# Exploring an antibody interface with a HicB-like antitoxin

The target was the HicB-like antitoxin of toxin-antitoxin system domain-containing protein.

Target sequence: MIKQLTAIIEREGDGYVSLCPELDIASQGDSVEDARNNLREAIELFFETASQFEIQTRLHQEVYVTSLEVAIG

Starting antibody Fv, numbered sequentially along each chain: VH: QVQLVQSGAEVKKPGASVKVSCKASGYNVLRSDIHWVRQAPGQGLEWVGWIDFKKGRTFYAQKFRGRVTMTRDTSISTAYMELSRLRSDDTAVYYCARTEVLYQSGGFGYWGRGTLVTVSS VL: QAVLTQPPSVSGAPGQRVTISCTGSSSNIRAGSLVHWYQQLPGTAPKLLIYGNSLRPSGVPDRFSGSKSGTSASLAITGLQAEDEADYYCQSRLGISLEQVFGGGTQLTVL

Modelled complex:
């Protein structure tokens, strides 16, 4: 089963940090792709080890990312 | 069972550095992060940062960037927090902690007993 | 000034129900950050009571419960007991940053 979740990735110092806001799970890496892959591994560990109740509680949370057009001064 | 065992109390002068250790056991340490939280006497809890045990990557609270360094030694399952240029308001109990859900950014289910660091002239 | 606001103290009699609030902003609690709760007895490390808004770790009695609505989270304690006298802290993530923030703490007195 494939589940789509959100990754937010930022540069932090000489590397990158990654966050899955739906699960509040974080990771990091030396590149964008490394941070993304490490986050995937952490999320997969969550699904391997979490109780069904915990999974059901978390999986109904939705996150949407969109652009906004704003007027600045 | 998960255990986090911290080094003993430290007394330091202003301007010095302190390095606190946290030895983890009872779980697969290489699939975890260690967080550091401090509490000044009579005050609340304050998050300092975290370190990924496997790769050693760190993230520090903005307040401590430039003064804190977190490291780990995977061969002895031990994490370290070093705070430099100590001031009297760095006097606190420093805790290491692990999240209840591995890699969750918060929700610390396991705590060390704390290390008192006293900074006095 | 804390990003997460808690009342400095609450009190209740044995057997009563008390609630402790944790109020944040749209950049932390309302933005989908999970809220966690801790009990701290004098001279001890904090103990996790509630994680992920409403989940209890093994060994925490079901008279402790958590909830989140809007920019607020709440810890409820029913059947109040003398040993519940302690400090209580909430915690969440600071916006989209990985930085964690704690509330200022609430001292619970059991009368």
């Amino acid at each position: 089963m494939i589940k789509q979740l959100t990754a937010i990735i930022e540069r932090e110092g000489d590397g990158y940090v990654s966050l899955c806001p739906e699960l509040d799970i974080a990771s990091q890496g030396d590149s964008v792709e490394d941070a993304r892959n490490n986050l995937r591994e952490a999320i997969e560990l969550f699904f391997e080890t979490a109780s069904q109740f915990e999974i059901q509680t978390r999986l109904h949370q939705e996150v949407y990312v969109t652009s906004l057009e704003v007027a600045i001064g | 069972q998960v255990q986090l065992v911290q080094s003993g109390a430290e007394v330091k002068k202003p301007g010095a550095s302190v390095k606190v250790s946290c030895k983890a056991s009872g779980y697969n340490v290489l699939r975890s992060d260690i967080h550091w939280v401090r509490q000044a006497p009579g005050q609340g809890l304050e998050w300092v940062g975290w370190i990924d045990f496997k790769k050693g990557r760190t993230f520090y609270a903005q307040k401590f960037r430039g003064r804190v360094t977190m490291t780990r030694d995977t061969s002895i399952s031990t994490a370290y927090m070093e705070l430099s240029r100590l001031r009297s308001d760095d006097t606190a109990v420093y805790y290491c902690a692990r999240t209840e859900v591995l890699y969750q950014s918060g929700g610390f289910g396991y705590w060390g007993r704390g290390t008192l660091v006293t900074v006095s002239s | 000034q804390a990003v997460l606001t808690q009342p400095p103290s609450v009190s209740g009699a044995p057997g009563q129900r008390v609630t402790i609030s944790c109020t944040g902003s749209s950049s932390n609690i309302r933005a989908g950050s999970l809220v966690h709760w801790y009990q701290q007895l004098p001279g001890t490390a904090p103990k996790l009571l509630i994680y992920g808004n409403s989940l209890r770790p093994s060994g925490v009695p079901d008279r402790f419960s958590g909830s989140k609505s809007g920019t607020s989270a709440s810890l409820a304690i029913t059947g109040l007991q003398a040993e519940d006298e302690a400090d209580y802290y909430c915690q969440s993530r600071l916006g989209i940053s990985l930085e964690q923030v704690f509330g200022g703490g609430t001292q619970l007195t059991v009368l």

All structures and binding effects described here were predicted by computation, and none was measured.

## Heavy-chain CDR-H3 and CDR-H2

Heavy-chain V101I/S105R was predicted to diminish binding relative to the starting design, which stayed the parent. In CDR-H3, S105 had hydrogen-bonded to target D24, including backbone to backbone; arginine instead formed a salt bridge with target E54. Position 101 left target F46 and only grazed L45. Neither substitution could be blamed alone.

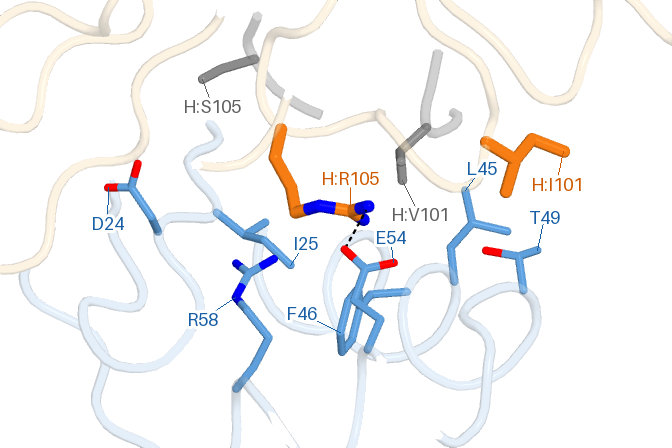
Heavy-chain V101I/S105R near target D24, L45, F46 and E54, with old side chains gray, new ones orange and target residues blue. Only one of the repeated predictions is pictured each time, with dashes for its possible hydrogen bonds; the text goes by what most predictions agree on, which may be fewer bonds.

Heavy-chain S105Y was expected to hurt. The mutant could not be placed reliably on the target, so its contacts were unknown. The ring may have been too bulky for serine's place beside target D24.

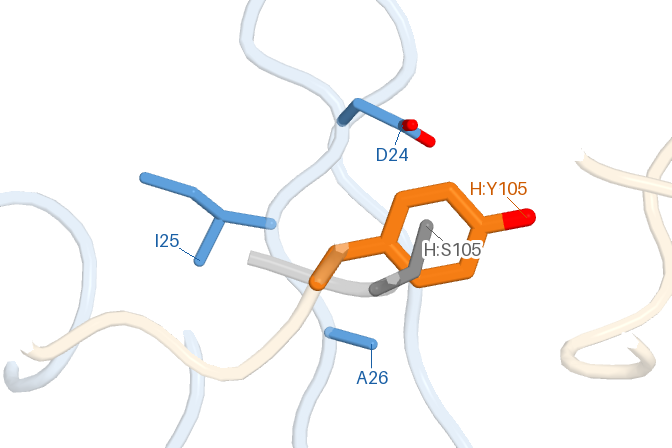
Heavy-chain S105Y overlaid on the parent's pose, beside target D24, I25 and A26.

In CDR-H2, heavy-chain R57H was predicted to be tolerated. Histidine still rested against target Q28 but gave up a hydrogen bond to it and salt bridges to target D14 and D30. New polar contacts elsewhere may have compensated. Without a gain, the substitution was not kept.

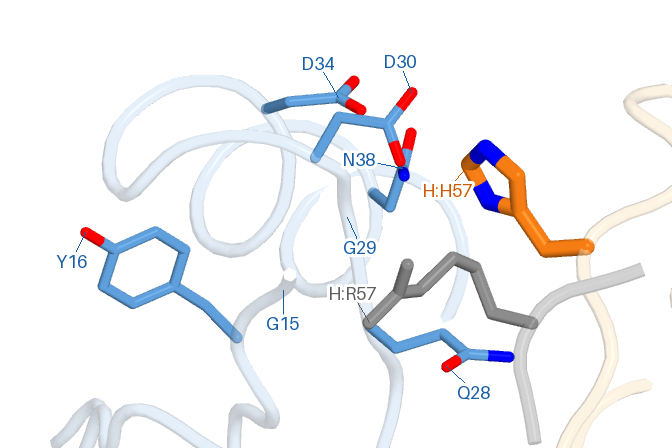
Heavy-chain R57H near target Q28 and D30.

## Light-chain CDR-L3 and CDR-L1

Light-chain R93S was predicted to be damaging. This CDR-L3 arginine had lain against target L19 and paired with the acidic D24. No dependable model of the mutant complex emerged, but serine presumably lacked the reach and charge for that role.

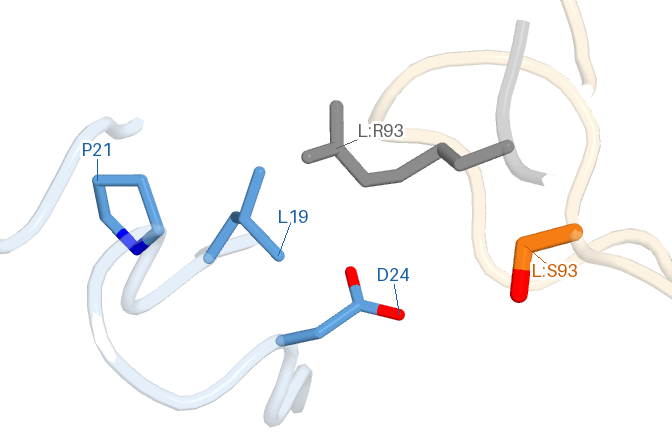
Light-chain R93S near target L19, P21 and D24.

Light-chain I29V/E99Y left predicted binding about unchanged and was set aside. Position 29 in CDR-L1 made no consistent target contact with either side chain. In CDR-L3, Y99 added a hydrogen bond to target E12, showing that an extra contact need not bring a net benefit.

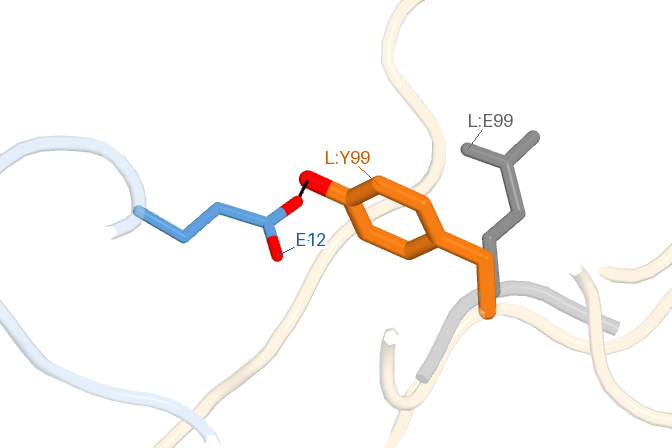
Light-chain E99Y beside target E12.

## CDR-H3 and CDR-L1

Heavy-chain V101Y/Q104Y was expected neither to help nor to hurt. Position 101 exchanged target F46 for packing and a hydrogen bond with E54. Position 104 left target D24 and the L23 backbone to lie against A26 and S27. These trades apparently balanced, and the parent stood.

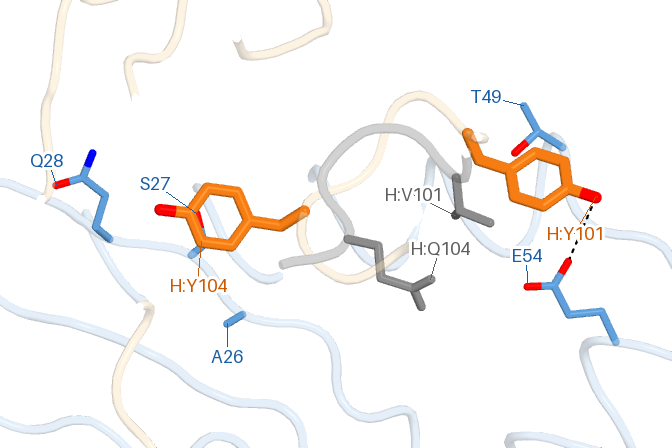
Heavy-chain V101Y/Q104Y near target A26, S27 and E54.

Heavy-chain V101W was predicted to be tolerated, and was not retained. Instead of touching target F46, tryptophan leaned on A50 and E54 and hydrogen-bonded to the latter. This position seemed to have room for large rings without rewarding them.

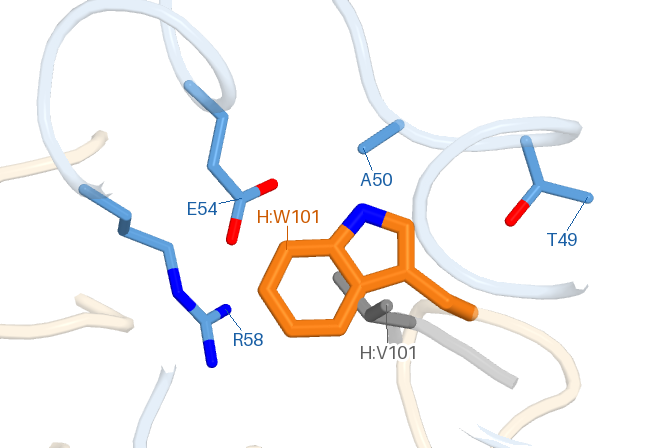
Heavy-chain V101W near target A50 and E54.

Light-chain L34N, in CDR-L1, was predicted to diminish binding. Leucine had packed against target D24; asparagine kept that contact and added hydrogen bonds, so the contacts did not explain the loss. One possibility is that stripping water from the amide cost more than its bonds repaid.

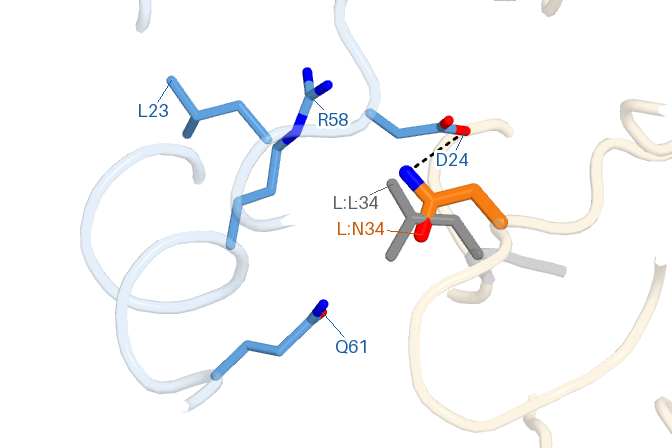
Light-chain L34N near target D24 and R58.

Heavy-chain Y103S was predicted to boost binding, and this mutant became the parent. Tyrosine had packed against target A42 and L45, with a backbone hydrogen bond to A26. Serine stayed against A42 and hydrogen-bonded to its backbone. A small hydroxyl side chain may have let CDR-H3 settle more comfortably against this target helix.

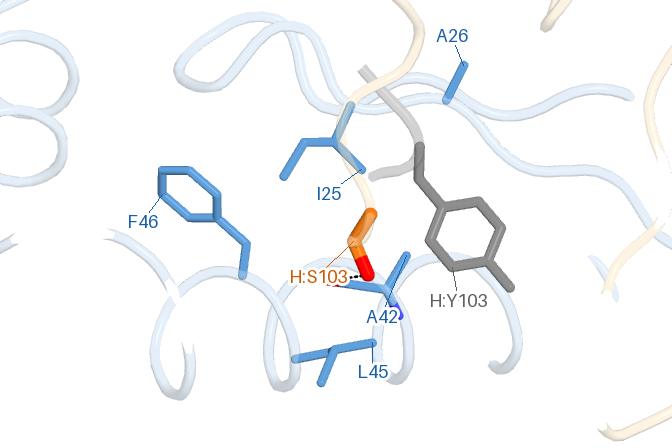
Heavy-chain Y103S near target A26, A42 and L45.

## The CDR3 loops along the target's strands

Light-chain I96D was expected to hurt. In the new parent, isoleucine covered target E10, V17 and L19. Aspartate lost that packing and put a negative charge near E10, probably adding repulsion to the loss of hydrophobic contact.

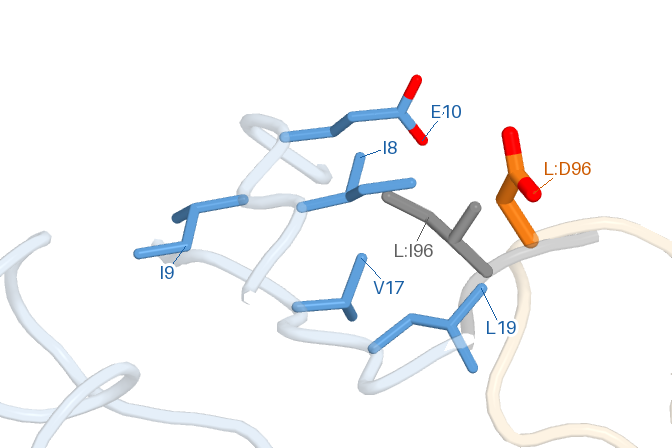
Light-chain I96D near target E10, V17 and L19.

Light-chain R93K was predicted to be neutral, so arginine stayed. Lysine preserved the salt bridge to target D24 while packing against A26 instead of L19. Taken with the serine mutant, this suggested that a long, positive side chain mattered more than arginine's particular shape.

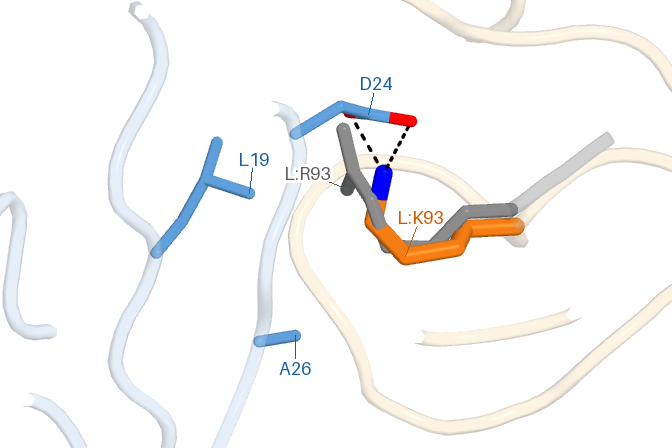
Light-chain R93K near target L19, D24 and A26.

Heavy-chain S105N was predicted to be advantageous and was carried forward. In the parent, serine hydrogen-bonded to the target backbone at D24 and A26. Asparagine kept the A26 bond and added packing there, while light-chain R93 took up the D24 backbone. A compact amide seemed to fit this strand better than arginine or tyrosine had.

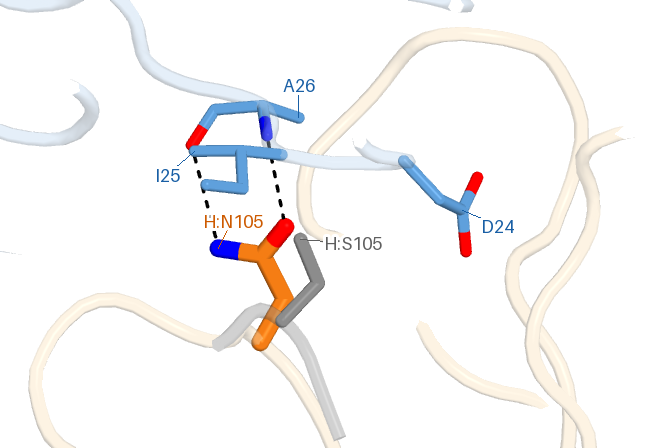
Heavy-chain S105N beside target D24, I25 and A26.

Heavy-chain Q104Y/light-chain S97G was expected to help, and both substitutions entered the parent. Glutamine had only brushed target F46 and R58, whereas tyrosine nestled against I25, F46 and E54 and hydrogen-bonded to E54 and R58. Light-chain position 97 largely withdrew from target V17. A ring with a polar tip plausibly suited its mixed surroundings, although neither substitution was tested alone. Y104 had sat elsewhere in the earlier double mutant, suggesting that its placement depended on its neighbors.

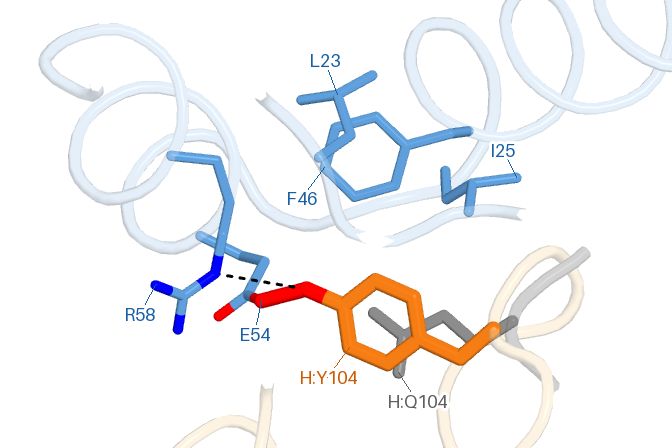
Heavy-chain Q104Y among target I25, F46, E54 and R58.

## CDR-L1 and CDR-L2 near target E54 and R58

Light-chain L34N, tried in this parent, was predicted to be damaging. Asparagine kept leucine's packing and backbone hydrogen bond with target D24 but lost its contact with R58, and several heavy-chain contacts also disappeared. Results in both backgrounds pointed to a preference for nonpolar leucine.

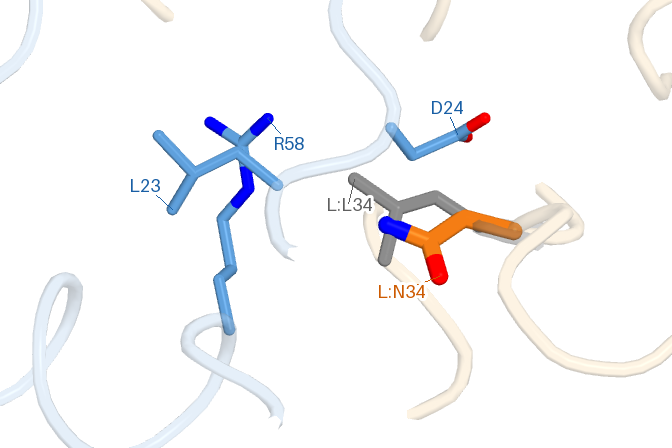
Light-chain L34N near target L23, D24 and R58.

In CDR-L2, light-chain L55I was predicted to be tolerated, leaving the parent unchanged. Leucine had touched target F53 and E54, and isoleucine retained only F53. That hydrophobic contact was perhaps the more useful one.

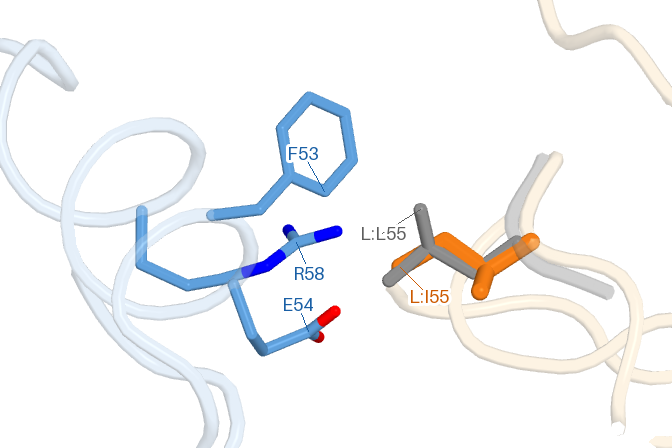
Light-chain L55I near target F53 and E54.

Light-chain G52E was predicted to diminish binding. Glycine's backbone hydrogen bond to target R58 gave way to packing and a salt bridge. However, the new carboxylate also approached target E54, which lost its contacts with heavy-chain Y104. Repulsion and this disturbance probably outweighed the new ion pair.

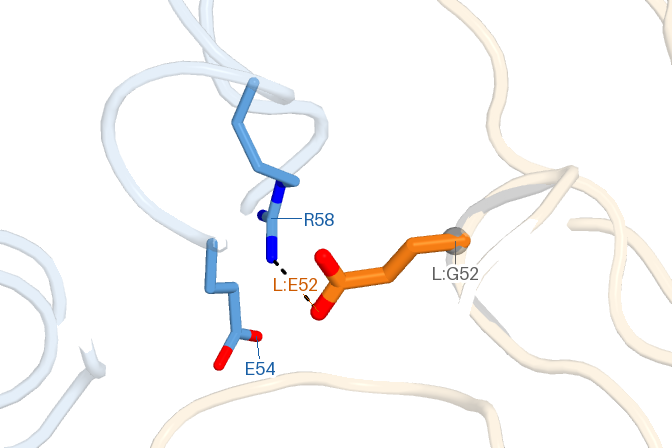
Light-chain G52E near target E54 and R58.

## Hydrophobic contacts of CDR-L3 and CDR-H3

Light-chain I96R was expected to make little difference and was not adopted. Arginine lost isoleucine's contact with target V17 but kept L19 and formed a salt bridge with E10. Unlike aspartate, it offered a complementary charge and a long aliphatic stem, which may have offset the lost packing.

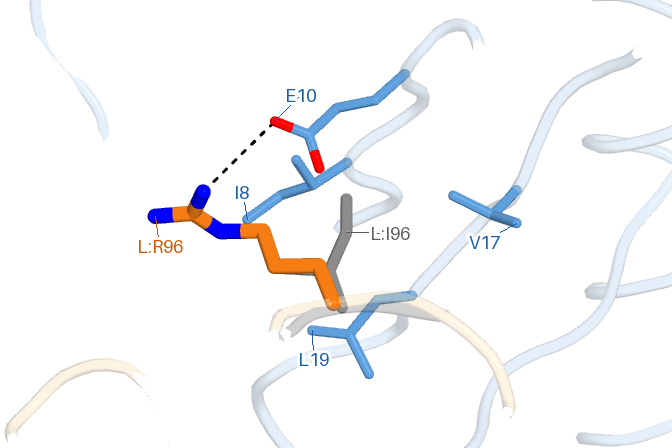
Light-chain I96R near target E10, V17 and L19.

Heavy-chain V101I alone was predicted to be tolerated, and valine stayed. Both side chains rested against target F46. This hinted that S105R had caused the earlier V101I/S105R setback, although the parent had since changed.

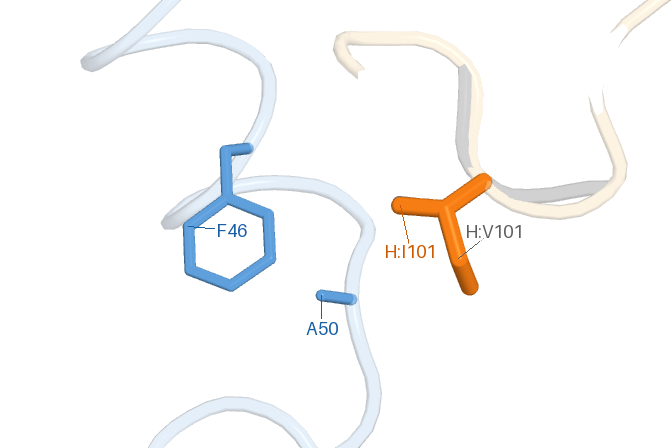
Heavy-chain V101I near target F46 and A50.

## The whole interface

The best design combined heavy-chain Y103S/Q104Y/S105N with light-chain S97G, together predicted to boost binding greatly over the start.

Final sequence: VH: QVQLVQSGAEVKKPGASVKVSCKASGYNVLRSDIHWVRQAPGQGLEWVGWIDFKKGRTFYAQKFRGRVTMTRDTSISTAYMELSRLRSDDTAVYYCARTEVLSYNGGFGYWGRGTLVTVSS VL: QAVLTQPPSVSGAPGQRVTISCTGSSSNIRAGSLVHWYQQLPGTAPKLLIYGNSLRPSGVPDRFSGSKSGTSASLAITGLQAEDEADYYCQSRLGIGLEQVFGGGTQLTVL

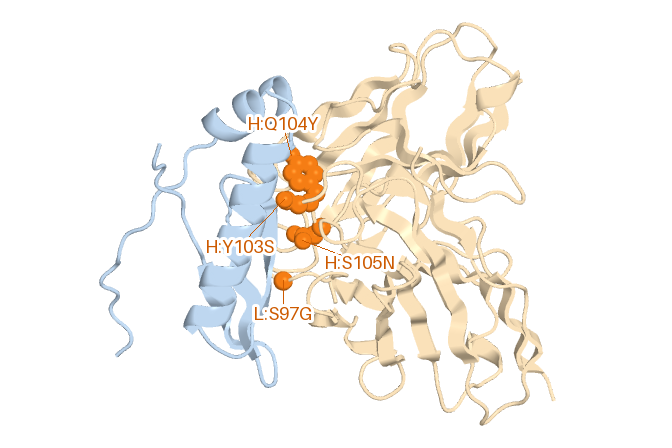
The final complex, with the target pale blue, the binder pale orange and side chains that differ from the start as orange spheres.

The predictions favored a heavy-chain CDR-H3 that spanned the target's helices and neighboring strand. That meant a small polar residue at 103 against target A42 and F46, and a compact amide at 105 against A26. Tyrosine at 104, introduced alongside light-chain G97, reached target I25, F46, E54 and R58. Heavy-chain positions 57 and 101 appeared more permissive.

On the light chain, the predictions favored a long positive residue at 93 for target D24, leucine at 34, glycine at 52, an aliphatic residue at 55 for target F53, and isoleucine or arginine at 96. They disfavored bulky residues at heavy-chain 105, serine at light-chain 93, asparagine at light-chain 34, and acidic side chains near target E10 or E54.